# Refining a minibinder against a Piroplasmida prefoldin subunit

A tyrosine sits midway along a strand of the target, a prefoldin subunit from Piroplasmida, offering a binder both a backbone to pair with and a ring to lean against. Nearby lie a helix and a scattering of lysines and arginines.

Target sequence: MIQTRRCRYNDNLPFTYTSPQQFQLLQETQTQIEVLNTQIAKIKQRISTQQLNQKRCEVALDSLQETRPDQRVYKQVSRVLILRDKEQLKVELEKQRDSNREDIPKLNNVKAQLVAKLGGLNSQFVDLSNQLRRPLFRQSS

Starting minibinder, 65 residues: MSFEERLAAAAERAKALARKKFGEDVPVVVGHILEIEDEDGDEWASVQFEGDLKDDEPYVAEVEV

Here is the predicted structure of the unmutated complex.
Amino acid sequence: MIQTRRCRYNDNLPFTYTSPQQFQLLQETQTQIEVLNTQIAKIKQRISTQQLNQKRCEVALDSLQETRPDQRVYKQVSRVLILRDKEQLKVELEKQRDSNREDIPKLNNVKAQLVAKLGGLNSQFVDLSNQLRRPLFRQSS
Amino acid sequence: MSFEERLAAAAERAKALARKKFGEDVPVVVGHILEIEDEDGDEWASVQFEGDLKDDEPYVAEVEV
């Protein structure tokens, strides 16, 4: 119960609620921030992996072009070595290189969008936190 | 031993080199293996890797077959 009116003055109070719905929204916003931070970390790792894979394709293509026609190329699959057709391997490596090169800018764009959304959610969290800390006397509407 | 068996053994030595360089607990996955030759005509393998070696640049190991 209830009707205690206080000036917002003492920062040792955790918060004062104007409504349960606003507190629930604050908690939902925090959850969204946590999910978004996880997504951004995953995108960063994926970008790093794609960059390394592109460089690996480039090194492999350079090495392949330096081989003589009698020198062979293998792929280890599990514990078995499989002889590879060099022209087929070249085409596959070029496709992989180009796919990585195309994907990296797209992933950076997605990351930028997620970072911008995170900024908006952080601002929303701060605004909600400030609203919940206001004195209980009528300040809504 | 067949050439393929010797080449598989060379790939295992290349994996050991990668573990020595990047750490014994690093998961080492072999990618492509190129047959190469030194100046004396001896057979070598150029071993490329896949996966996360904690490398900033692609690592390639050269080992005698």
């Amino acid at each position: 119960m209830i009707q205690t009116r206080r000036c917002r003055y003492n920062d040792n109070l955790p918060f004062t609620y104007t409504s349960p719905q606003q507190f629930q929204l604050l908690q939902e916003t925090q959850t969204q921030i946590e999910v978004l931070n996880t997504q951004i970390a995953k995108i960063k790792q994926r970008i790093s992996t794609q960059q390394l894979n592109q460089k690996r394709c480039e090194v492999a293509l350079d090495s392949l072009q330096e081989t003589r026609p009698d020198q062979r190329v293998y792929k280890q699959v599990s514990r078995v070595l499989i002889l590879r057709d060099k022209e087929q391997l070249k085409v596959e490596l070029e496709k992989q290189r180009d796919s990585n090169r195309e994907d990296i800018p797209k992933l950076n764009n997605v990351k930028a969008q997620l970072v911008a959304k995170l900024g908006g959610l952080n601002s929303q969290f701060v605004d909600l936190s400030n609203q919940l800390r206001r004195p209980l006397f009528r300040q809504s509407s | 031993m067949s050439f393929e068996e010797r080449l598989a053994a060379a790939a295992e030595r290349a994996k050991a080199l990668a573990r020595k360089k990047f750490g014994e607990d690093v998961p080492v996955v072999v990618g492509h293996i190129l047959e190469i030759e030194d100046e004396d005509g001896d057979e070598w393998a150029s071993v490329q890797f896949e996966g996360d070696l904690k490398d900033d640049e692609p690592y390639v190991a050269e080992v005698e077959v």

The binder's first strand pairs with the target strand carrying that tyrosine, Y74. Its first helix covers target Y74 and L81, while its second strand and the following loop meet the target helix around R56. Each round makes replacements in the baseline, the best design so far. All structures and binding effects here are calculated, and only experiments could confirm them.

## Round 1: L7→G and I33→V

In the binder's helix, L7 rests against target Y74 and L81, while I33 in the first strand shares a backbone hydrogen bond with Y74. Replacing both is predicted to diminish binding sharply, and no reliable bound arrangement emerges. Glycine removes a hydrophobic side chain and tends to loosen helices, a plausible cause, though this round cannot separate the replacements.

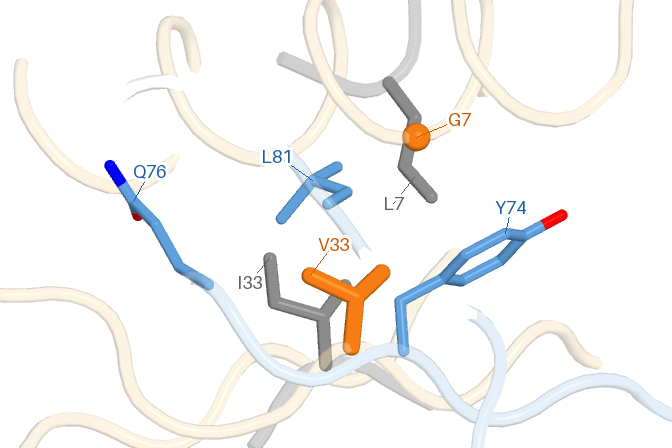
L7→G and I33→V near target Y74, Q76 and L81, with old side chains gray, new ones orange and target residues blue. Only one of the repeated predictions is pictured each time, with dashes for its possible hydrogen bonds; the description keeps to bonds found in a majority of the models.

## Round 2: F3→L and L53→A

Binder F3, in the helix, lies against target Y74, and loop residue L53 only grazes target R56. The pair is predicted to destabilize the complex greatly, leaving its geometry uncertain. Both side chains shrink, which may cost packing against the tyrosine or within the binder.

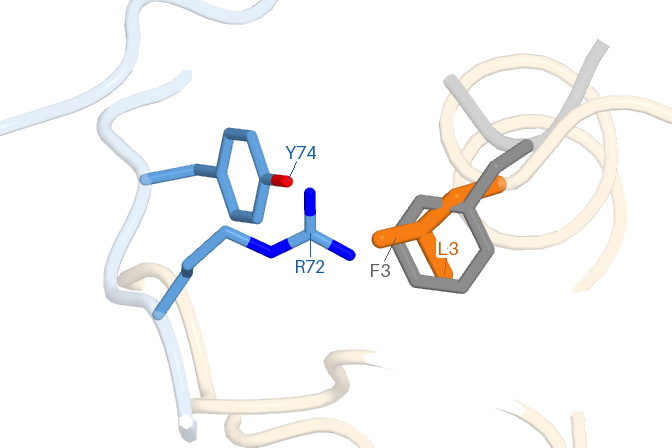
F3→L, overlaid on the baseline pose, beside target R72 and Y74.

## Round 3: E50→L and D56→Q

In the binder's loop, E50 forms a salt bridge with target K75, and D56 brushes target L52 and K55. Binding is predicted to diminish steeply, with no dependable placement of the binder. Removing two negative charges probably suits this basic surface poorly.

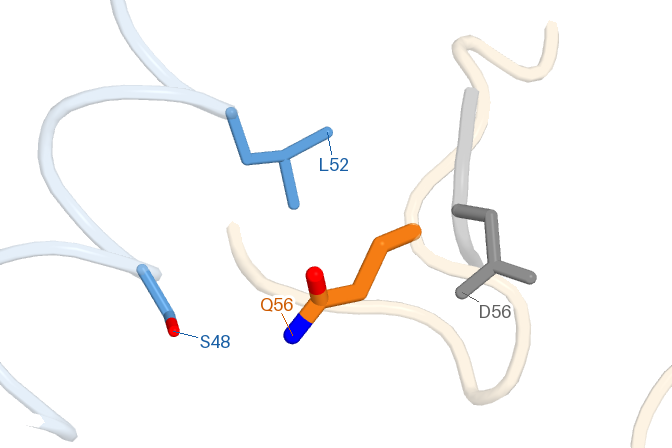
D56→Q, overlaid on the baseline pose, near target S48 and L52.

## Round 4: H32→S and E35→I

Both positions lie in the binder's first strand. H32 contacts target V73, K75 and L89, while E35 lies along target Q71 and holds R72 through backbone hydrogen bonding and a salt bridge. The change is predicted to destabilize the complex severely. New contacts cannot be trusted, but serine presumably fills less space than histidine, and isoleucine cannot pair with a charge.

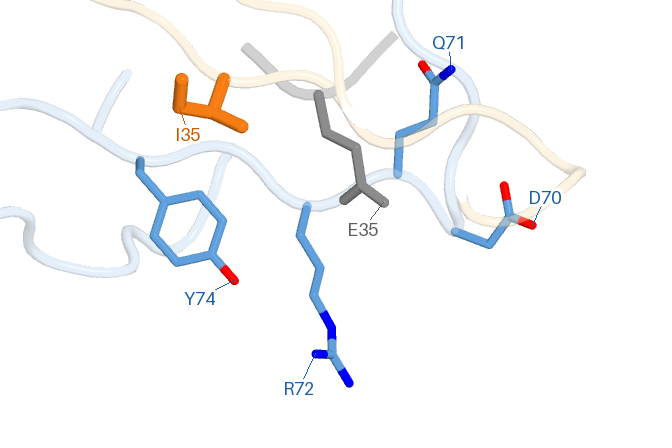
E35→I among target D70, Q71, R72 and Y74.

## Round 5: E35→Y and G51→A

Binder E35 pairs with target R72, and the backbone of loop residue G51 hydrogen-bonds to target R56. These replacements are predicted to diminish binding greatly, and the model finds no convincing fit. Tyrosine gives up the negative charge, and alanine may restrict a loop shape that glycine allows.

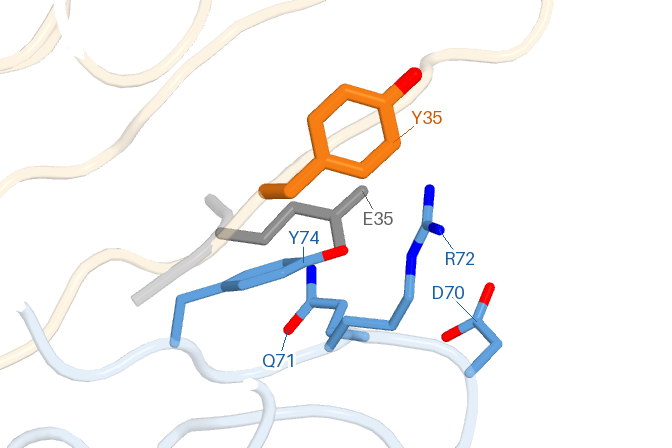
E35→Y beside target D70, Q71, R72 and Y74.

## Round 6: G31→W and P58→W

Binder G31, in the first strand, skims target Y74, K75 and Q76. Loop residue P58 nestles among L52, K55, R56 and V59 of the target helix. Two tryptophans here are predicted to destabilize the complex strongly, with no credible docking. Their bulk may crowd places where the chains approach closely.

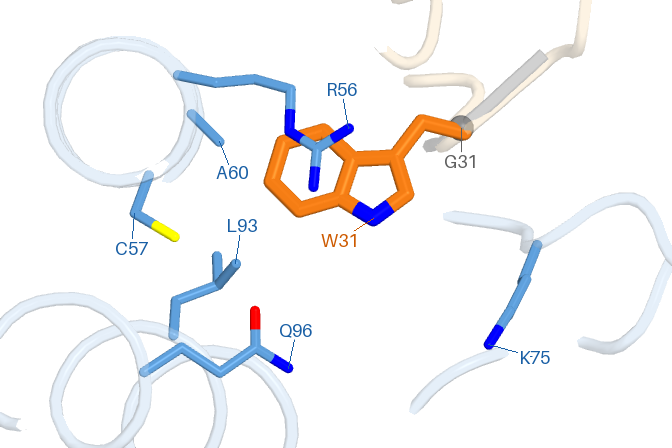
G31→W with target R56, A60, K75 and L93 among the residues around it.

## Round 7: G31→H and H32→I

Binder G31 makes only glancing contact with the target strand, whereas its neighbor H32 presses on target V73, K75 and L89. Binding is predicted to diminish markedly, and the binder's position becomes uncertain. Added bulk at 31 or altered packing at 32 could disturb the paired strands.

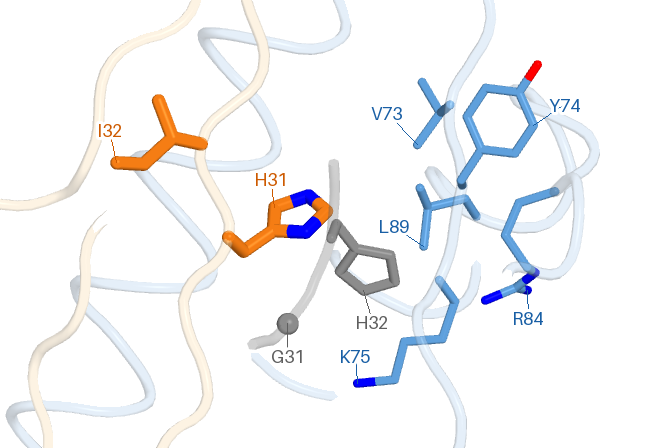
G31→H and H32→I, overlaid on the baseline pose, near target V73, Y74, K75 and L89.

## Round 8: L34→I and E35→W

Binder L34 touches target S63 and V73, next to E35 and its salt bridge with target R72. This variant is predicted to destabilize the complex substantially.

I34 keeps the same partners, and W35 retains the contact with Q71 and the backbone pairing with R72. The R72 salt bridge disappears, however, and binder E37 trades its salt bridge with target R68 for a backbone hydrogen bond. Strand pairing alone seems insufficient when these charge pairs are lost.

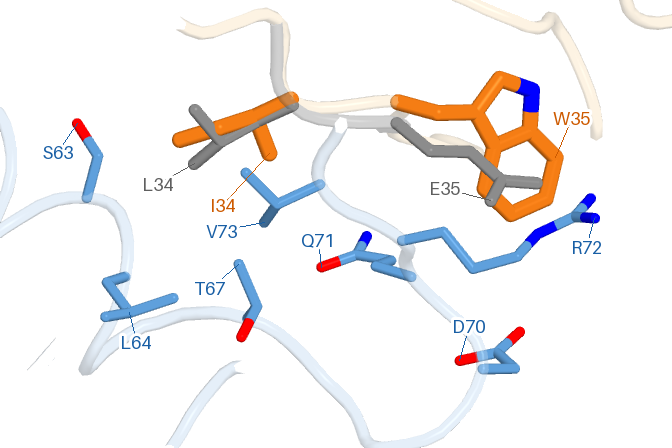
L34→I and E35→W facing target S63, Q71, R72 and V73.

## Round 9: L7→N and P58→I

Binder L7 covers target Y74 and L81, while P58 sits on the target helix. Replacing them is predicted to diminish binding heavily, and no trustworthy complex results. Asparagine puts a polar group on a hydrophobic patch, and isoleucine lacks the ring that stiffens the loop, so either could be responsible.

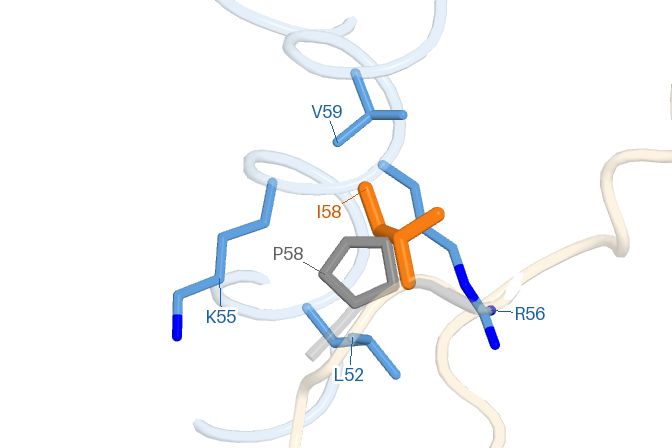
P58→I, overlaid on the baseline pose, against target L52, K55, R56 and V59.

## Round 10: I33→P and E57→A

Binder I33 pairs its backbone with target Y74, and loop residue E57 forms a salt bridge with target K55. The complex is predicted to be greatly destabilized, with its arrangement unresolved. Proline has no amide hydrogen and probably interrupts strand pairing, while alanine cannot keep the salt bridge.

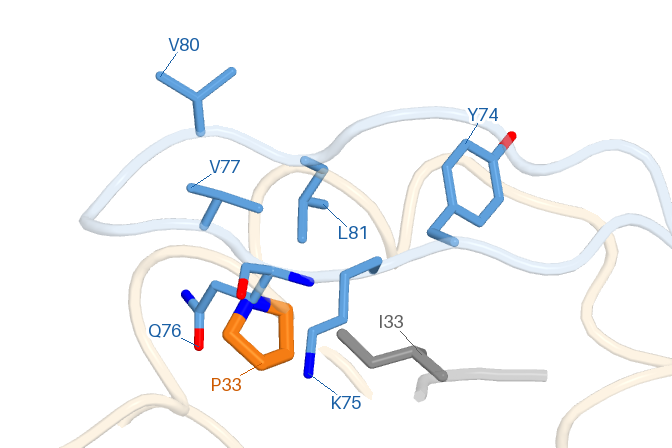
I33→P, overlaid on the baseline pose, beside target Y74, K75, Q76 and L81.

## Round 11: F3→H and Q48→G

Binder F3 meets target Y74, and Q48 in the second strand rests on target A60. Together the replacements are predicted to diminish binding sharply, leaving no clear binding mode. Histidine is more polar than phenylalanine, and glycine may both weaken the strand and uncover A60.

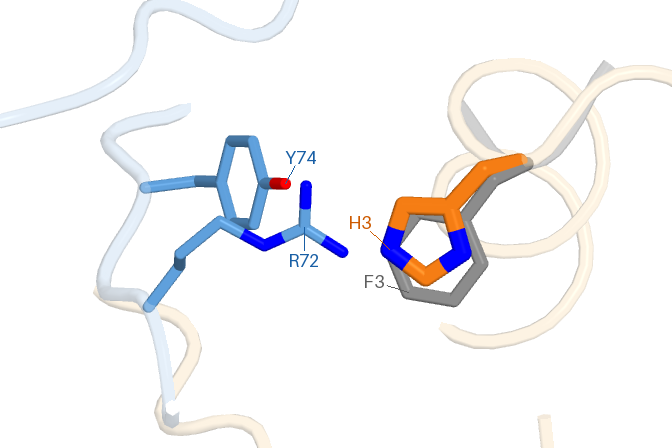
F3→H, overlaid on the baseline pose, near target R72 and Y74.

## Round 12: E4→A and L34→R

E4 in the binder's helix hardly reaches target L81, while L34 sits against target S63 and V73. The pair is predicted to destabilize the complex severely, and the binder cannot be placed with confidence. Burying arginine's charge in a largely nonpolar spot is a likely cost. The starting design remains the baseline.

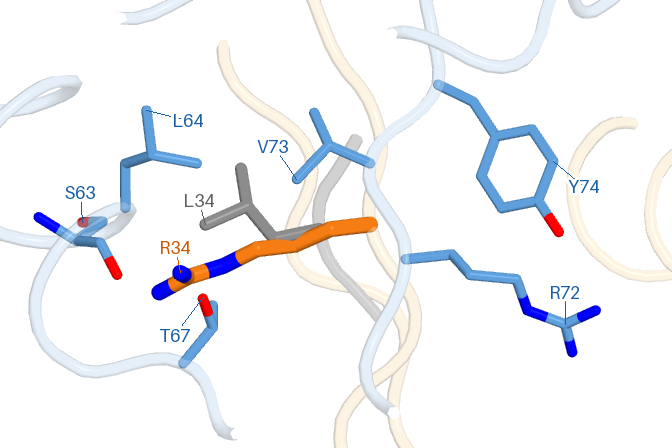
L34→R, overlaid on the baseline pose, among target S63, L64, T67 and V73.

## Round 13: E4→Y and I33→V

Binder E4 lies at the fringe of target L81, and I33 bonds to the backbone of target Y74. This combination is predicted to boost binding, and both replacements enter the baseline.

Y4 now packs against L81 and hydrogen-bonds to its backbone, while V33 preserves the strand pairing. Binder E12 gains a hydrogen bond to target Q76, although F3 loses its packing against target Y74, as does H32 against V73. The tyrosine's new contacts are a plausible source of the gain, but it is not tested alone. Since valine is tolerated here, L7→G looks the likelier culprit in round 1.

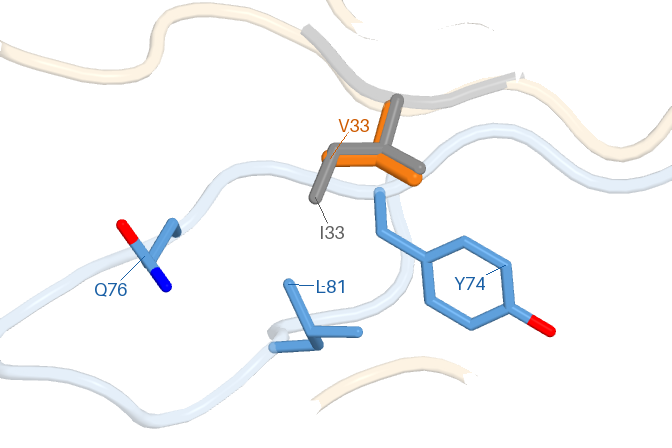
I33→V beside target Y74, Q76 and L81.

## Round 14: E35→D and E37→D

In the new baseline, binder E35 contacts target Q71, bridges to R72 and hydrogen-bonds to Y74, while E37 pairs with target R68. Shortening both acids is predicted to diminish binding greatly, with no reliable structure for the complex. Aspartate keeps the charge, so the loss may reflect its shorter reach or its lower preference for strands.

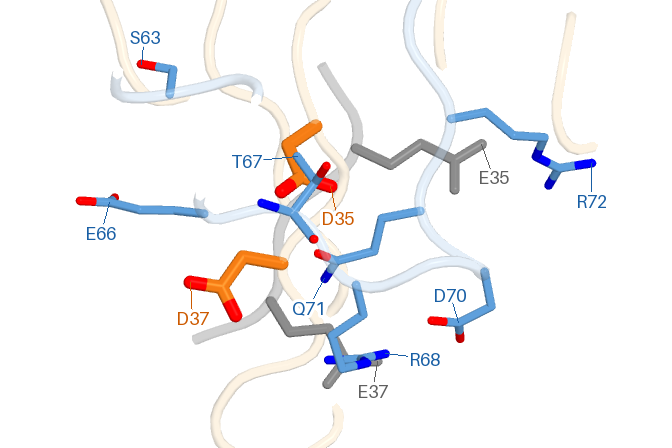
E35→D and E37→D, overlaid on the baseline pose, near target R68, Q71 and R72.

## Round 15: G31→H and G51→E

Binder G31 lightly meets the target strand, and G51 bonds through its backbone to target R56. Giving both glycines side chains is predicted to destabilize the complex considerably.

E51 keeps the backbone bond, and H31 only grazes target L89 and L93. Binder Y4 leaves target L81 for Y74, H32 shifts from target K75 to V73, and L34 picks up target T67. The added bulk may nudge the binder out of position, at the expense of its hold on L81.

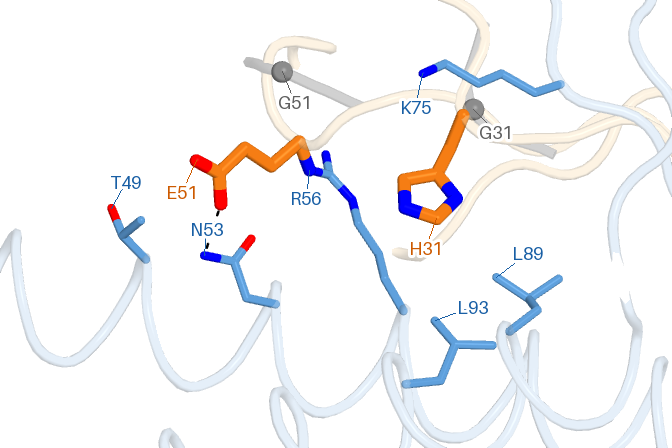
G31→H and G51→E with target R56, K75, L89 and L93.

## Round 16: F3→I and F49→D

Binder F3 now only brushes target R72 and Y74, and F49 in the second strand scarcely meets target R56. Binding is predicted to diminish steeply, and no dependable fit is found. Such faint contacts do not explain the loss, though the rings may support the binder's own fold.

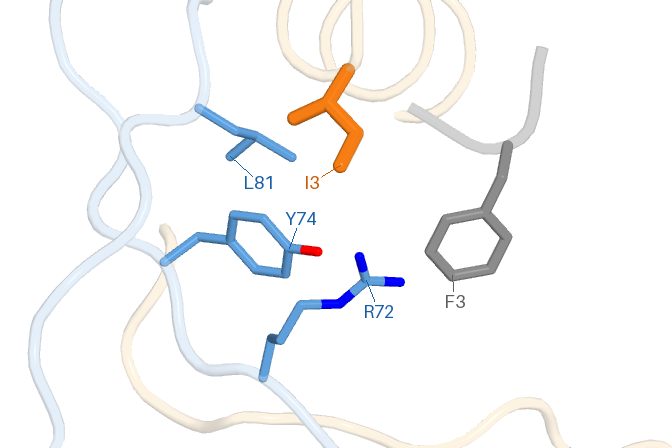
F3→I, overlaid on the baseline pose, near target R72, Y74 and L81.

## Round 17: L34→F and D55→R

Binder L34 contacts target S63 and V73, while loop residue D55 leans on target L52 and forms a salt bridge with R56. The replacements are predicted to stabilize the complex, and both are carried forward.

F34 keeps the leucine's partners and also reaches target A60 and L64. R55 has only a faint contact with L52 and no salt bridge. Elsewhere, binder D56 gains a backbone hydrogen bond to target K55, and E12 loses its bond to target Q76. Fuller packing between the target's helix and strand may outweigh the lost charge pair, although neither replacement is isolated.

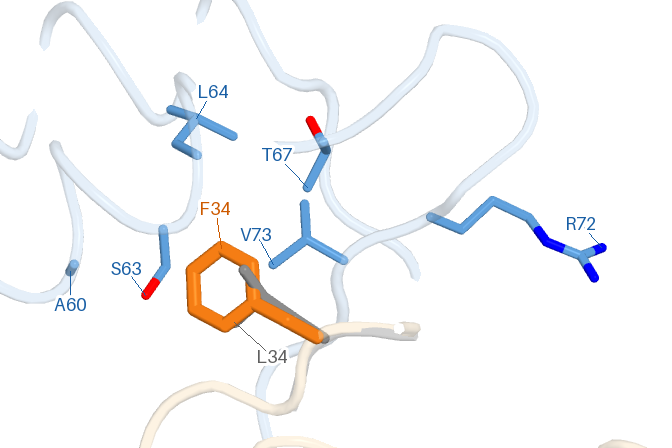
L34→F among target A60, S63, L64 and V73.

## Round 18: E12→D and F49→D

In this baseline, E12 of the binder's helix just reaches target Q76, and F49 makes a backbone hydrogen bond to target R56. The variant is predicted to diminish binding strongly, with no settled bound position. Aspartate could make the same backbone bond, so a second poor result involving F49→D hints that the ring has a structural role.

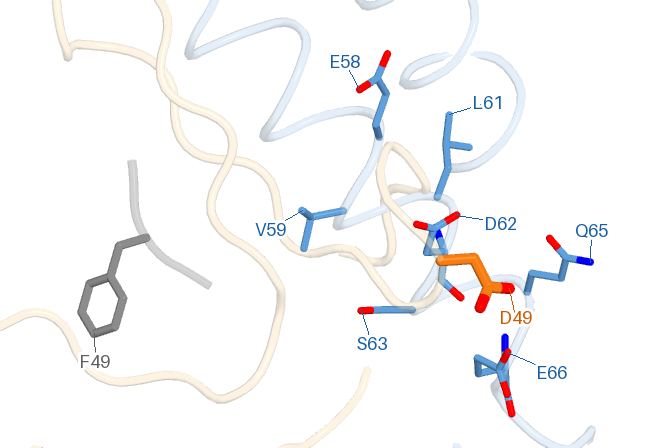
F49→D, overlaid on the baseline pose, with target E58, V59, D62 and S63.

## Round 19: G31→K and D56→W

Binder G31 now pairs its backbone with target Q76, and D56 has its backbone hydrogen bond to target K55. These replacements are predicted to destabilize the complex greatly, so the baseline stands.

K31 keeps the Q76 bond and binder F34 adds a contact with target T67, but W56 merely skims target L52. The binder also loses the F49 bond to target R56 and the salt bridges from E50 and E57 to target K75 and K55. Tryptophan may distort the loop, while the new lysine may repel K75.

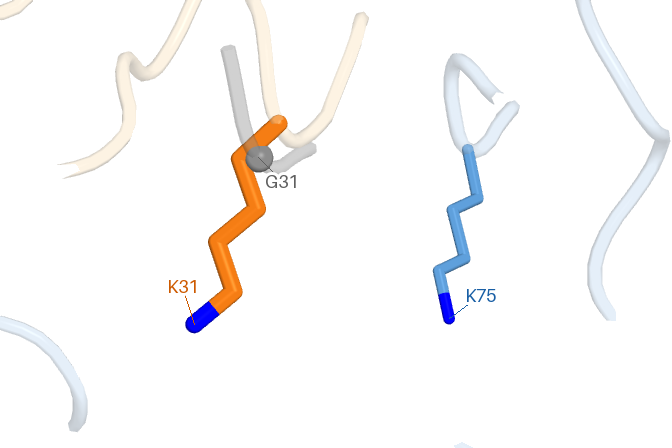
G31→K beside target K75.

## The design with E4→Y, I33→V, L34→F and D55→R

The best design overall comes from round 17 and includes the replacements from round 13. It is predicted to bind better than the start, with a confidently modelled interface.

Final sequence: MSFYERLAAAAERAKALARKKFGEDVPVVVGHVFEIEDEDGDEWASVQFEGDLKRDEPYVAEVEV

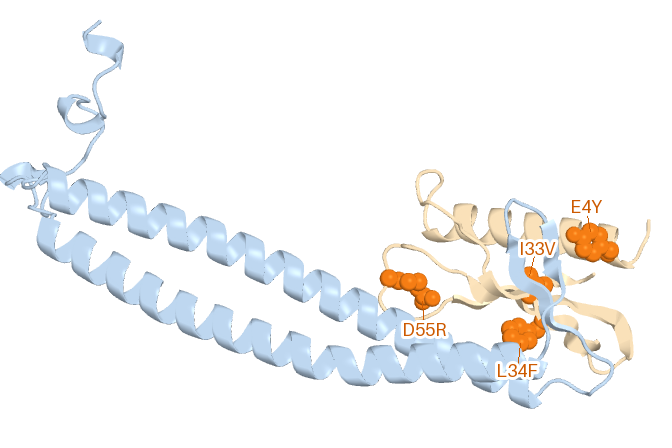
The final complex, with the target pale blue, the binder pale orange and the side chains changed from the start as orange spheres.

## What this target wants from a binder

The predictions favor a binder strand whose positions 31, 33 and 35 pair with the backbones of target Q76, Y74 and R72. Glycine suits 31, histidine fits at 32, and valine or isoleucine serves at 33. Around that strand they favor hydrophobic packing: tyrosine at 4 and leucine at 7 over the target's L81 and Y74 patch, phenylalanine at 34 among target A60, L64 and V73, and proline at 58 on the target helix.

The models also prefer glutamates at binder 35, 37, 50 and 57, reaching target R72, R68, K75 and K55 respectively, whereas the acid at binder 55 appears dispensable.

Because replacements come in pairs, these individual preferences remain inferences. The predictions argue against shortening or neutralizing those glutamates, enlarging the binder's G31 or G51, putting proline in the pairing strand, introducing polar groups at 7 or 34, and giving up the binder's F3 or F49, even where those rings make little contact with the target.